# Mutating a minibinder against an HTH hxlR-type domain-containing protein

The target is an HTH hxlR-type domain-containing protein from the Terrabacteria group.

Target sequence: MVTIANPPPELRATPRAEECAVEKALAVVGAKWTLIVLHHLMDGPRRFGDLQRLVPAASPKMLTVRLRELEQLGLLTRTVHAEIPPRVDYQLTAQGRSLRPIIDSIEKWGRSLRPARRSG

Starting binder sequence: NKDEAKELVIFIAEDMIAEYGPEFLIEIMNKSMEERIAELRDYLGDEVEELSDEELEESLTAVIKLFAKAYENDEEVQEALDAFLDKLQ

This is the structural model for those sequences.
Amino acid sequence: MVTIANPPPELRATPRAEECAVEKALAVVGAKWTLIVLHHLMDGPRRFGDLQRLVPAASPKMLTVRLRELEQLGLLTRTVHAEIPPRVDYQLTAQGRSLRPIIDSIEKWGRSLRPARRSG
Amino acid sequence: NKDEAKELVIFIAEDMIAEYGPEFLIEIMNKSMEERIAELRDYLGDEVEELSDEELEESLTAVIKLFAKAYENDEEVQEALDAFLDKLQ
């Protein structure tokens, strides 16, 4: 039976003809904090408070917005544990983890941009 | 759209209440409806512009009830919850 449980519409496999794939990817990974959040989730599940401490420059609102966008795109799952003590856990999906080579490449390139700790 | 805005209210409320625990939940419940709505609008800005005050409060109330149930053996939480629910009538 075909249900509404197809891949998330936000990650449509085929963009409209006028969109290039790089532009679509940048709409996802180019938002502020997105790659940093994904980076910190590569090592396993994290609570919201852990992510706040790991990305202190992101406001709680901005962090929540980014996490929600990533969940809608199928890159992470969000689990609410309404038990004592309550907590909200974030964990990458397999699709989210597939971004690891991209994040590694960006990190490597970023290191090349800081010669000798303030070179001229 | 409104569904995305409501989900954002629910997500931020769940994240904050879970992280800061029952004292924060009690503080939220003890505020007036007007104060809670004003704080949500100030905090979330344009993201919730589409929502009426009633829709904002309804979304937050759903989260409050869920997390207050987790604290069912906490007298202070349950007392604050009873007062909060009475004010919604």

All structures and binding effects here come from a computer model's assessment of the interface, not from measurement.

## 1. E7T+I12S+E14Y

All three mutations lie in the binder's first helix. E7 and E14 form salt bridges with target R68 and R78, respectively, while I12 rests against target P60 and T64.

The predicted effect is that binding gets much weaker. The model cannot place the mutant reliably, so its contacts are unknown. Removing acidic partners for the arginines and a hydrophobic contact could each contribute. The starting design remains the parent.

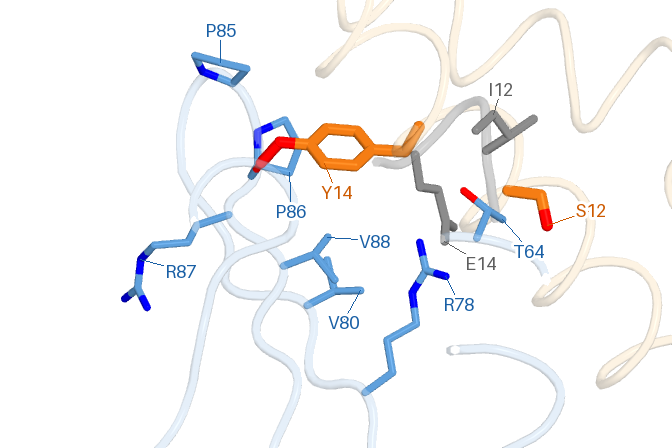
E14Y and I12S near target T64, R78 and V80, with old side chains gray, new ones orange and target residues blue. Only one of the repeated predictions is pictured each time, with dashes for its possible hydrogen bonds; the discussion ignores those that don't recur across predictions.

## 2. I12L+D15F

Binder I12 touches target P60 and T64. One turn along, D15 lies against target F48, hydrogen-bonds to T64 and Y90, and forms a salt bridge with R78.

Predicted binding after these mutations is greatly reduced, and the parent stays. No dependable complex emerges. Phenylalanine cannot reproduce aspartate's polar bonds, a plausible cost, although leucine's different branching may also matter.

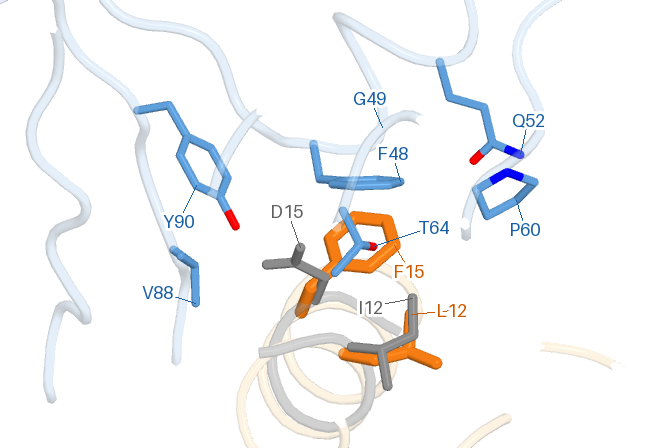
D15F and I12L beside target F48, P60, T64 and Y90.

## 3. Y43E+L44H+L66I

In binder helix 3, Y43 contacts target P60, and both Y43 and L44 touch and hydrogen-bond to target K61. L66, in helix 4, meets target A82.

The modelled binding outlook is very negative, so the parent is kept. The mutant's placement is uncertain. Glutamate might seem a natural partner for lysine, but the polar replacements may sacrifice packing against the proline ring and lysine's hydrocarbon stem.

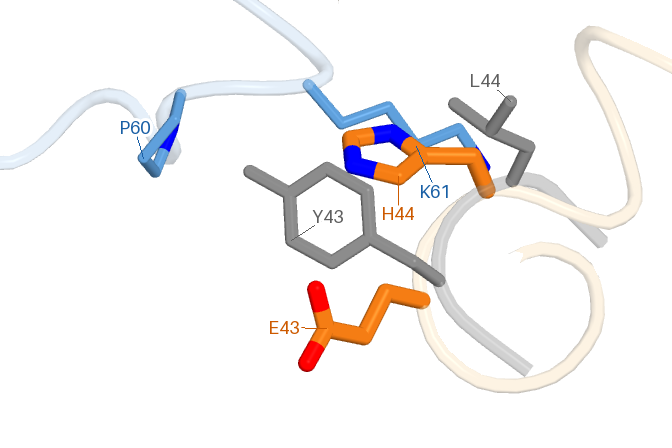
Y43E and L44H near target P60 and K61, with the mutant overlaid on the parent's pose.

## 4. E14K+L44G

Binder E14 pairs with target R78, while L44 holds target K61 through packing and a backbone hydrogen bond.

Binding is expected to get much weaker, and neither mutation is kept. With no trustworthy bound structure, chemistry offers the only clues: lysine puts a positive charge near the target's arginine, and glycine removes a side chain while possibly loosening helix 3.

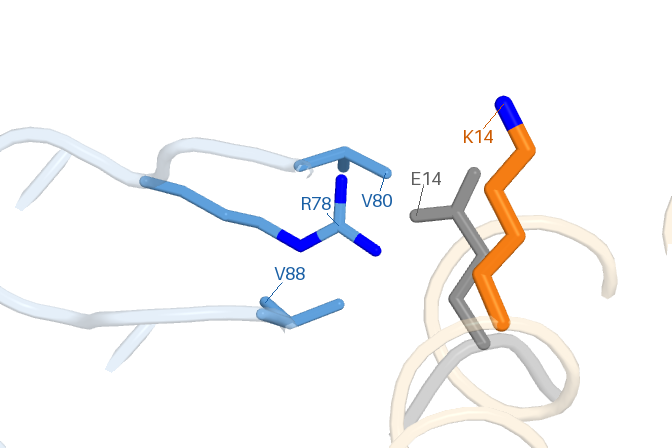
E14K beside target R78, V80 and V88.

## 5. L8K+A18G+A70M

These binder residues all make nonpolar contacts: L8 with target V65, A18 with target P86 and R87, and A70, in helix 4, with target E83.

Modelled binding after this combination is reduced, leaving the parent in place. The new contacts cannot be assigned. Lysine may suit the valine surface poorly, glycine may destabilize helix 1, or methionine may crowd the target's loop.

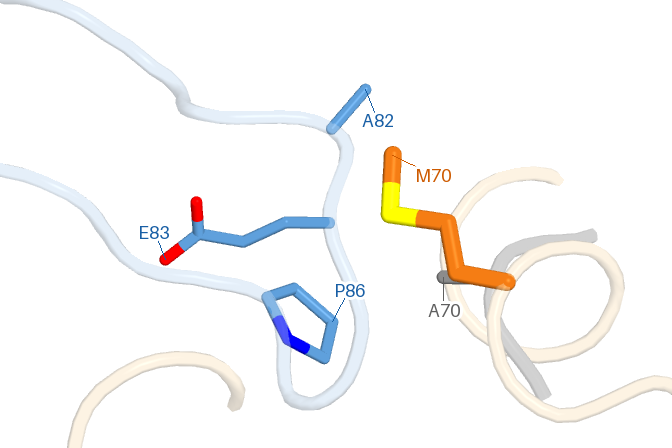
A70M next to target A82, E83 and P86.

## 6. D15H

This mutation changes only the binder aspartate that links target F48, T64, R78 and Y90.

The computed outlook for binding is strongly negative, and the parent keeps D15. The model settles on no clear arrangement. Histidine can form hydrogen bonds, but it lacks the negative charge, and its ring may not fit among this parent's surrounding side chains.

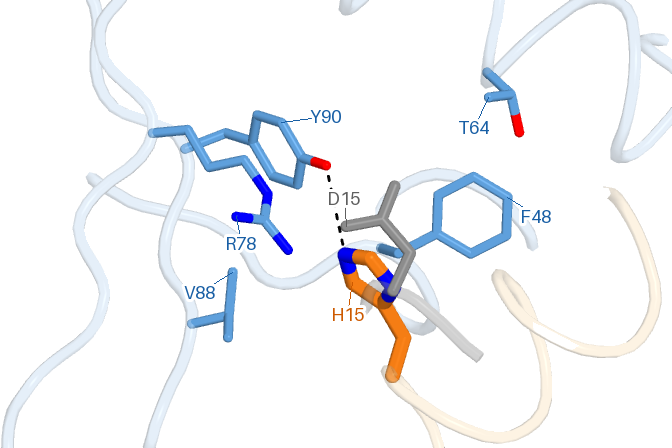
D15H among target F48, T64, R78, V88 and Y90.

## 7. D15S+M33K+Y43L

Binder D15 bonds to target T64, R78 and Y90. In helix 3, Y43 contacts target P60 and K61, whereas M33 has no lasting contact with the target.

Binding is predicted to get weaker, so the parent stands. S15 retains target F48 and the hydrogen bond to Y90, but loses the bonds to T64 and R78. L43 touches only target P60, and K33 stays off the interface. Binder F11 and A18 gain packing, while L44 loses its hydrogen bond and helix 4 lets go of target A82 and E83. The losses apparently outweigh the gains.

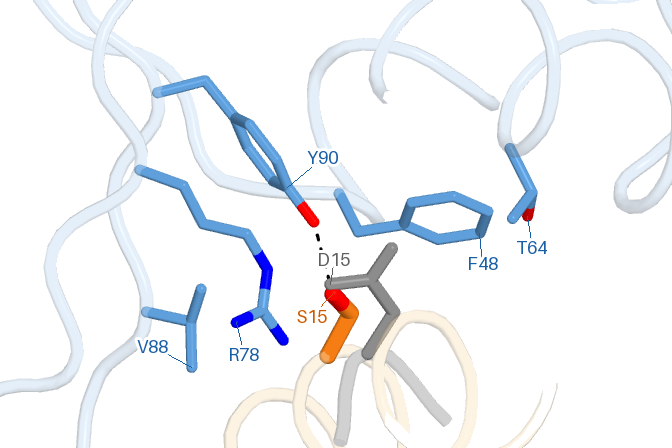
D15S with target F48, T64, R78 and Y90.

## 8. F11Y+D15S+L44W

Binder F11 lies against target R68 and R78, with a backbone hydrogen bond to the latter. Its neighbor D15 also engages that arginine, and L44 meets target K61.

Binding after these mutations is predicted to be reduced, and the parent is retained. The bound geometry is unresolved. Serine gives up a salt bridge, while the larger residues at 11 and 44 may be hard to accommodate.

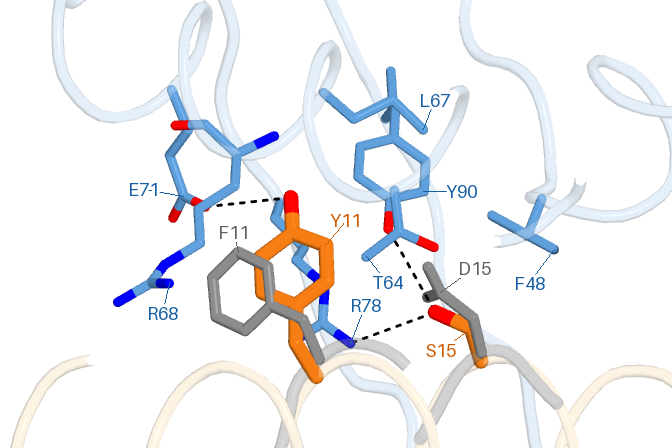
F11Y and D15S near target T64, L67, R68, R78 and Y90.

## 9. E14W+E19S

Binder E14 forms a salt bridge with target R78. Further along helix 1, E19 pairs with target R53 and hydrogen-bonds to the backbone of target G49.

The predicted binding outlook is very negative, so both glutamates stay. No reliable docking is found. Neither replacement is charged, and serine has a much shorter reach, suggesting that this basic surface misses its acidic partners.

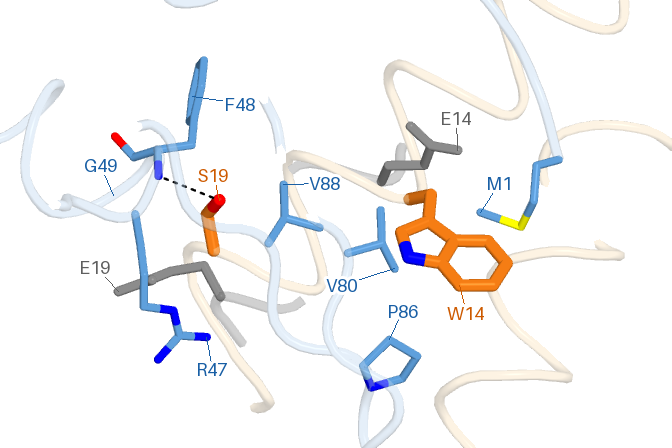
E19S and E14W with target R47, F48, G49, V80 and P86.

## 10. L8Y+D15F+Y71F

Binder L8 touches target V65, D15 bonds to target T64, R78 and Y90, and the loop residue Y71 covers target I84 and P86.

The expected effect is that binding gets much weaker, and the parent is unchanged. The model offers no convincing complex. As in mutant 2, phenylalanine removes side-chain hydrogen bonding at position 15, though neither mutant isolates that effect.

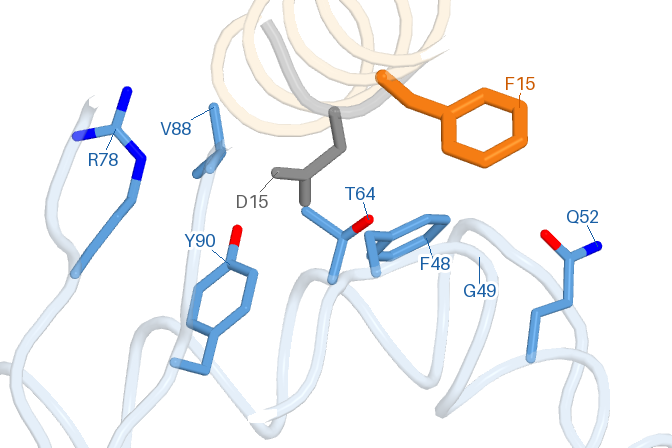
D15F amid target F48, T64, R78 and Y90.

## 11. L8I+Y43F

Binder L8 sits against target V65. Y43 rests on target P60 and K61 and hydrogen-bonds to the lysine's backbone.

Predicted binding after this pair is improved, and the mutant becomes the parent. I8 only grazes target T64, V65 and R68, while F43 keeps target P60 but loses the hydrogen bond. These contacts do not explain the gain. Both mutations preserve hydrophobic character and approximate size, and either could be responsible.

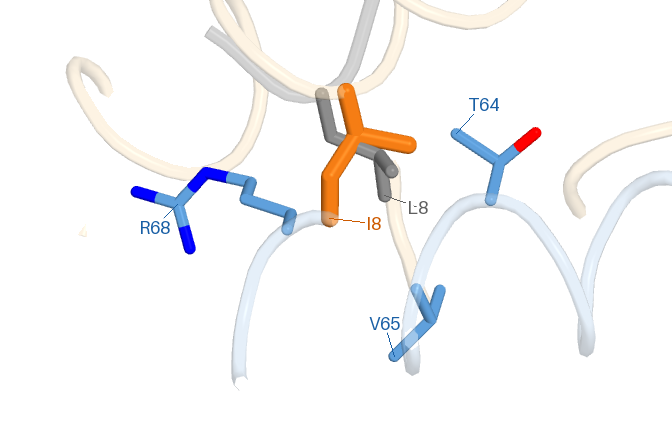
L8I beside target T64, V65 and R68.

## 12. Y20K

Binder Y20, in helix 1, sits at the edge of the interface and just brushes target Q52.

The modelled binding outlook is positive, and Y20K joins L8I+Y43F in the parent. K20 makes no persistent target contact, and binder A18 loses its packing against target P86. The benefit belongs to this mutation but is not evident from the contacts; perhaps a polar, helix-friendly residue better suits this peripheral site.

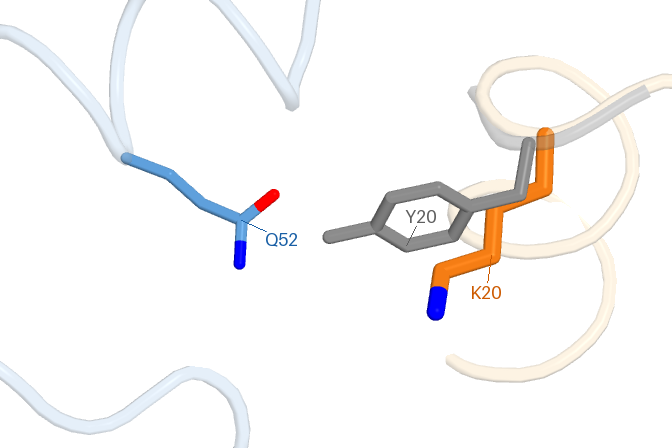
Y20K near target Q52.

## 13. D15H

In the updated parent, binder D15 touches target F48 and Y90, hydrogen-bonds to Y90 and pairs with target R78.

With D15H, binding is again predicted to get much weaker, so the mutation is not carried forward. The mutant has no well-defined position on the target. The mutations at 8, 20 and 43 evidently do not offset the lost charge or added bulk.

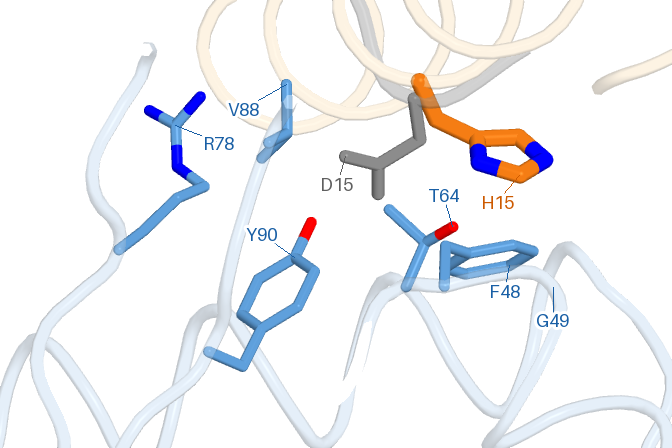
D15H with target F48, G49, T64, R78 and Y90.

## 14. I12L+D15E+A18S

Along binder helix 1, I12 contacts target P60 and T64, D15 engages target F48, R78 and Y90, and A18 touches target R87.

Computed binding after these mutations is reduced, and the parent stays. E15 keeps the salt bridge and hydrogen-bonds to target T64 and Y90, while S18 still meets target R87. However, binder L12 and F11 both lose target T64, and L66 loses target A82. Preserving charge may not be enough when nearby packing suffers.

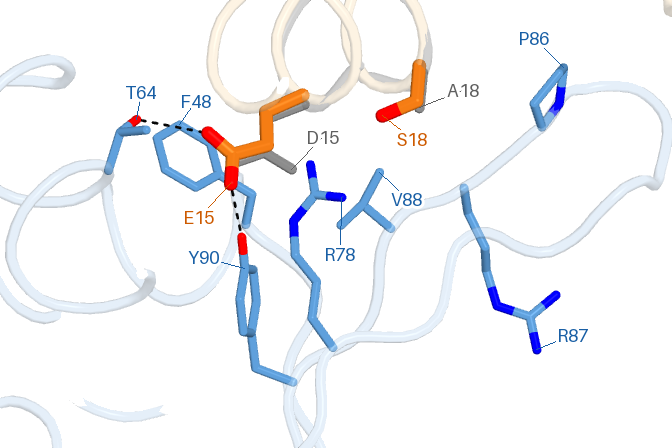
D15E and A18S near target T64, R78, R87 and Y90.

## 15. E4I+E14N+E19L

Binder E4, E14 and E19 form salt bridges with target R68, R78 and R47, respectively. E19 also hydrogen-bonds to the backbone of target G49.

The expected binding outlook is strongly negative, and the parent is kept. The new contacts are too uncertain to read. Neutralizing these glutamates probably spoils the charge match with the target's arginines, consistent with mutants 1, 4 and 9.

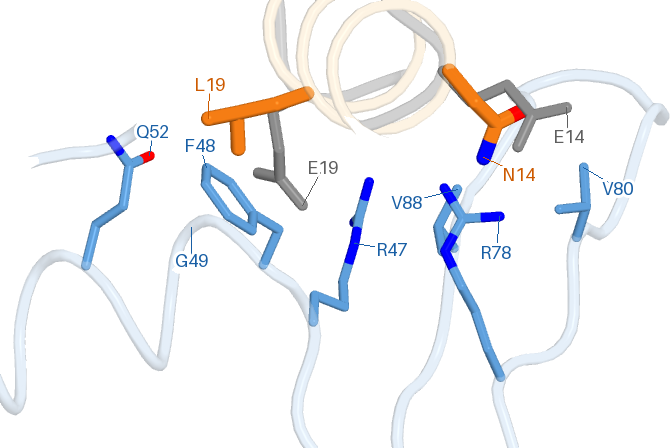
E19L and E14N near target R47, G49 and R78, with the mutant superimposed on the parent's pose.

## 16. F11I+D15H+L56I

Binder F11 lies against target T64, R68 and R78. One turn away, D15 engages target F48, R78 and Y90. L56, in helix 4, has no consistent target contact.

The predicted effect is that binding gets stronger, and all three mutations enter the parent. I11 keeps its predecessor's packing partners but loses a backbone hydrogen bond to target R78. H15 gives up the salt bridge, yet nestles against target F48, T64, V88 and Y90, hydrogen-bonding to T64 and Y90. Binder E14, A18 and Y71 gain contact with target V80, P86 and I84, respectively.

D15H alone fares very poorly in the same parent, so its effect depends on its companions. Plausibly, the smaller residue at 11 makes room for histidine, although a contribution from L56I cannot be excluded.

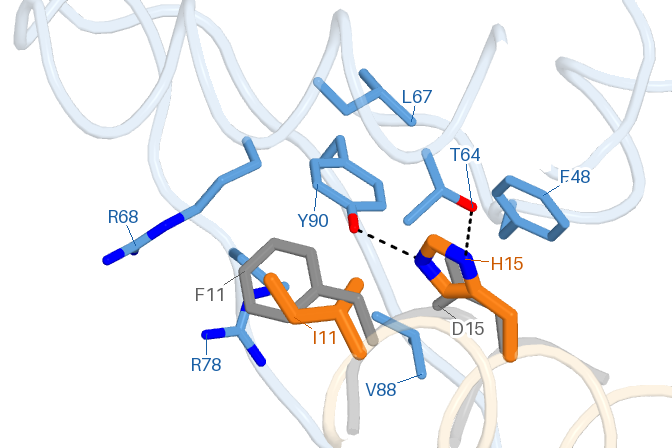
D15H and F11I among target F48, T64, R68, R78, V88 and Y90.

## 17. I12A+E49D+D74N

Binder I12 contacts target T64, while E49 and D74 lie in binder loops with no regular target partner.

Predicted binding after these mutations is essentially unchanged, and the parent is retained. A12 only skims target T64, and D49 and N74 remain off the interface. Binder E19 trades its hydrogen bond to target G49 for a backbone bond with target P86, while E14 and A18 lose some packing. A large side chain at 12 seems dispensable in this setting.

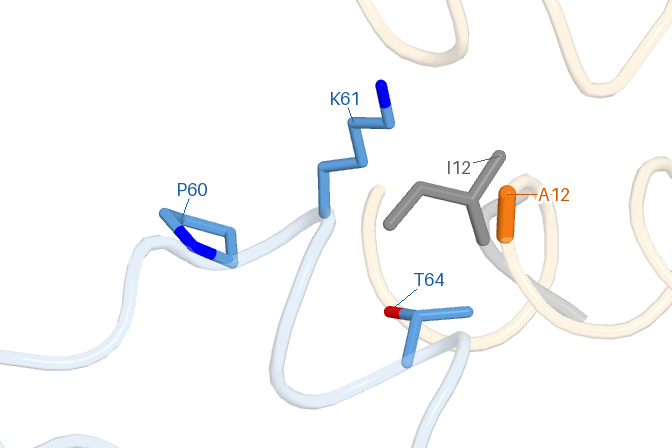
I12A beside target P60, K61 and T64.

## The final design and what the target wants

The best design is mutant 16, carrying L8I+F11I+D15H+Y20K+Y43F+L56I. It is predicted to bind far better than the starting design, with a confidently modelled interface.

Final binder sequence: NKDEAKEIVIIIAEHMIAEKGPEFLIEIMNKSMEERIAELRDFLGDEVEELSDEEIEESLTAVIKLFAKAYENDEEVQEALDAFLDKLQ

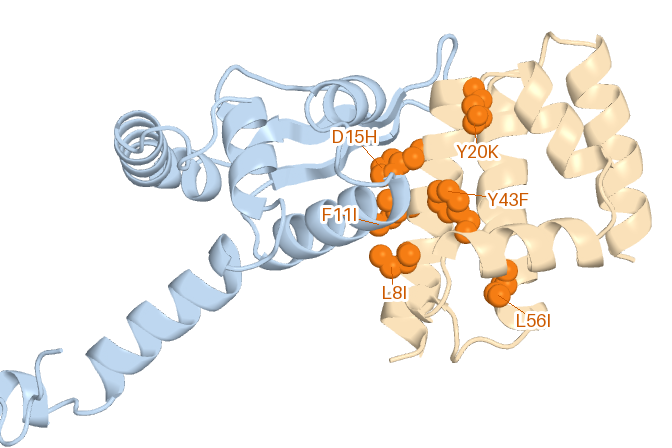
The final complex, with the target pale blue, the binder pale orange and side chains that differ from the start as orange spheres.

The predictions favor an interface carried by binder helix 1, with acidic residues around a compact hydrophobic center. Glutamates at 4, 14 and 19 pair with target R68, R78 and R47, and E7 lies against target R68. Isoleucines at 8 and 11 cover the target helix around T64, V65 and R68, while the small A18 fits against target P86 and R87.

At binder position 15, they favor a side chain that hydrogen-bonds to target T64 and Y90 and suits its neighbors: aspartate alongside F11, or histidine together with F11I+L56I. Lysine is preferred to tyrosine at 20. Hydrophobic support comes from binder F43 and L44 at target K61, and from binder L66, F67, A70 and Y71 along the target's V80 to P86 stretch.

The predictions disfavor introducing H15 alone. They also disfavor combinations that strip helix 1 of its glutamates, put phenylalanine, serine or glutamate at 15, or replace L44 with glycine, histidine or tryptophan, though the individual costs within those combinations remain uncertain.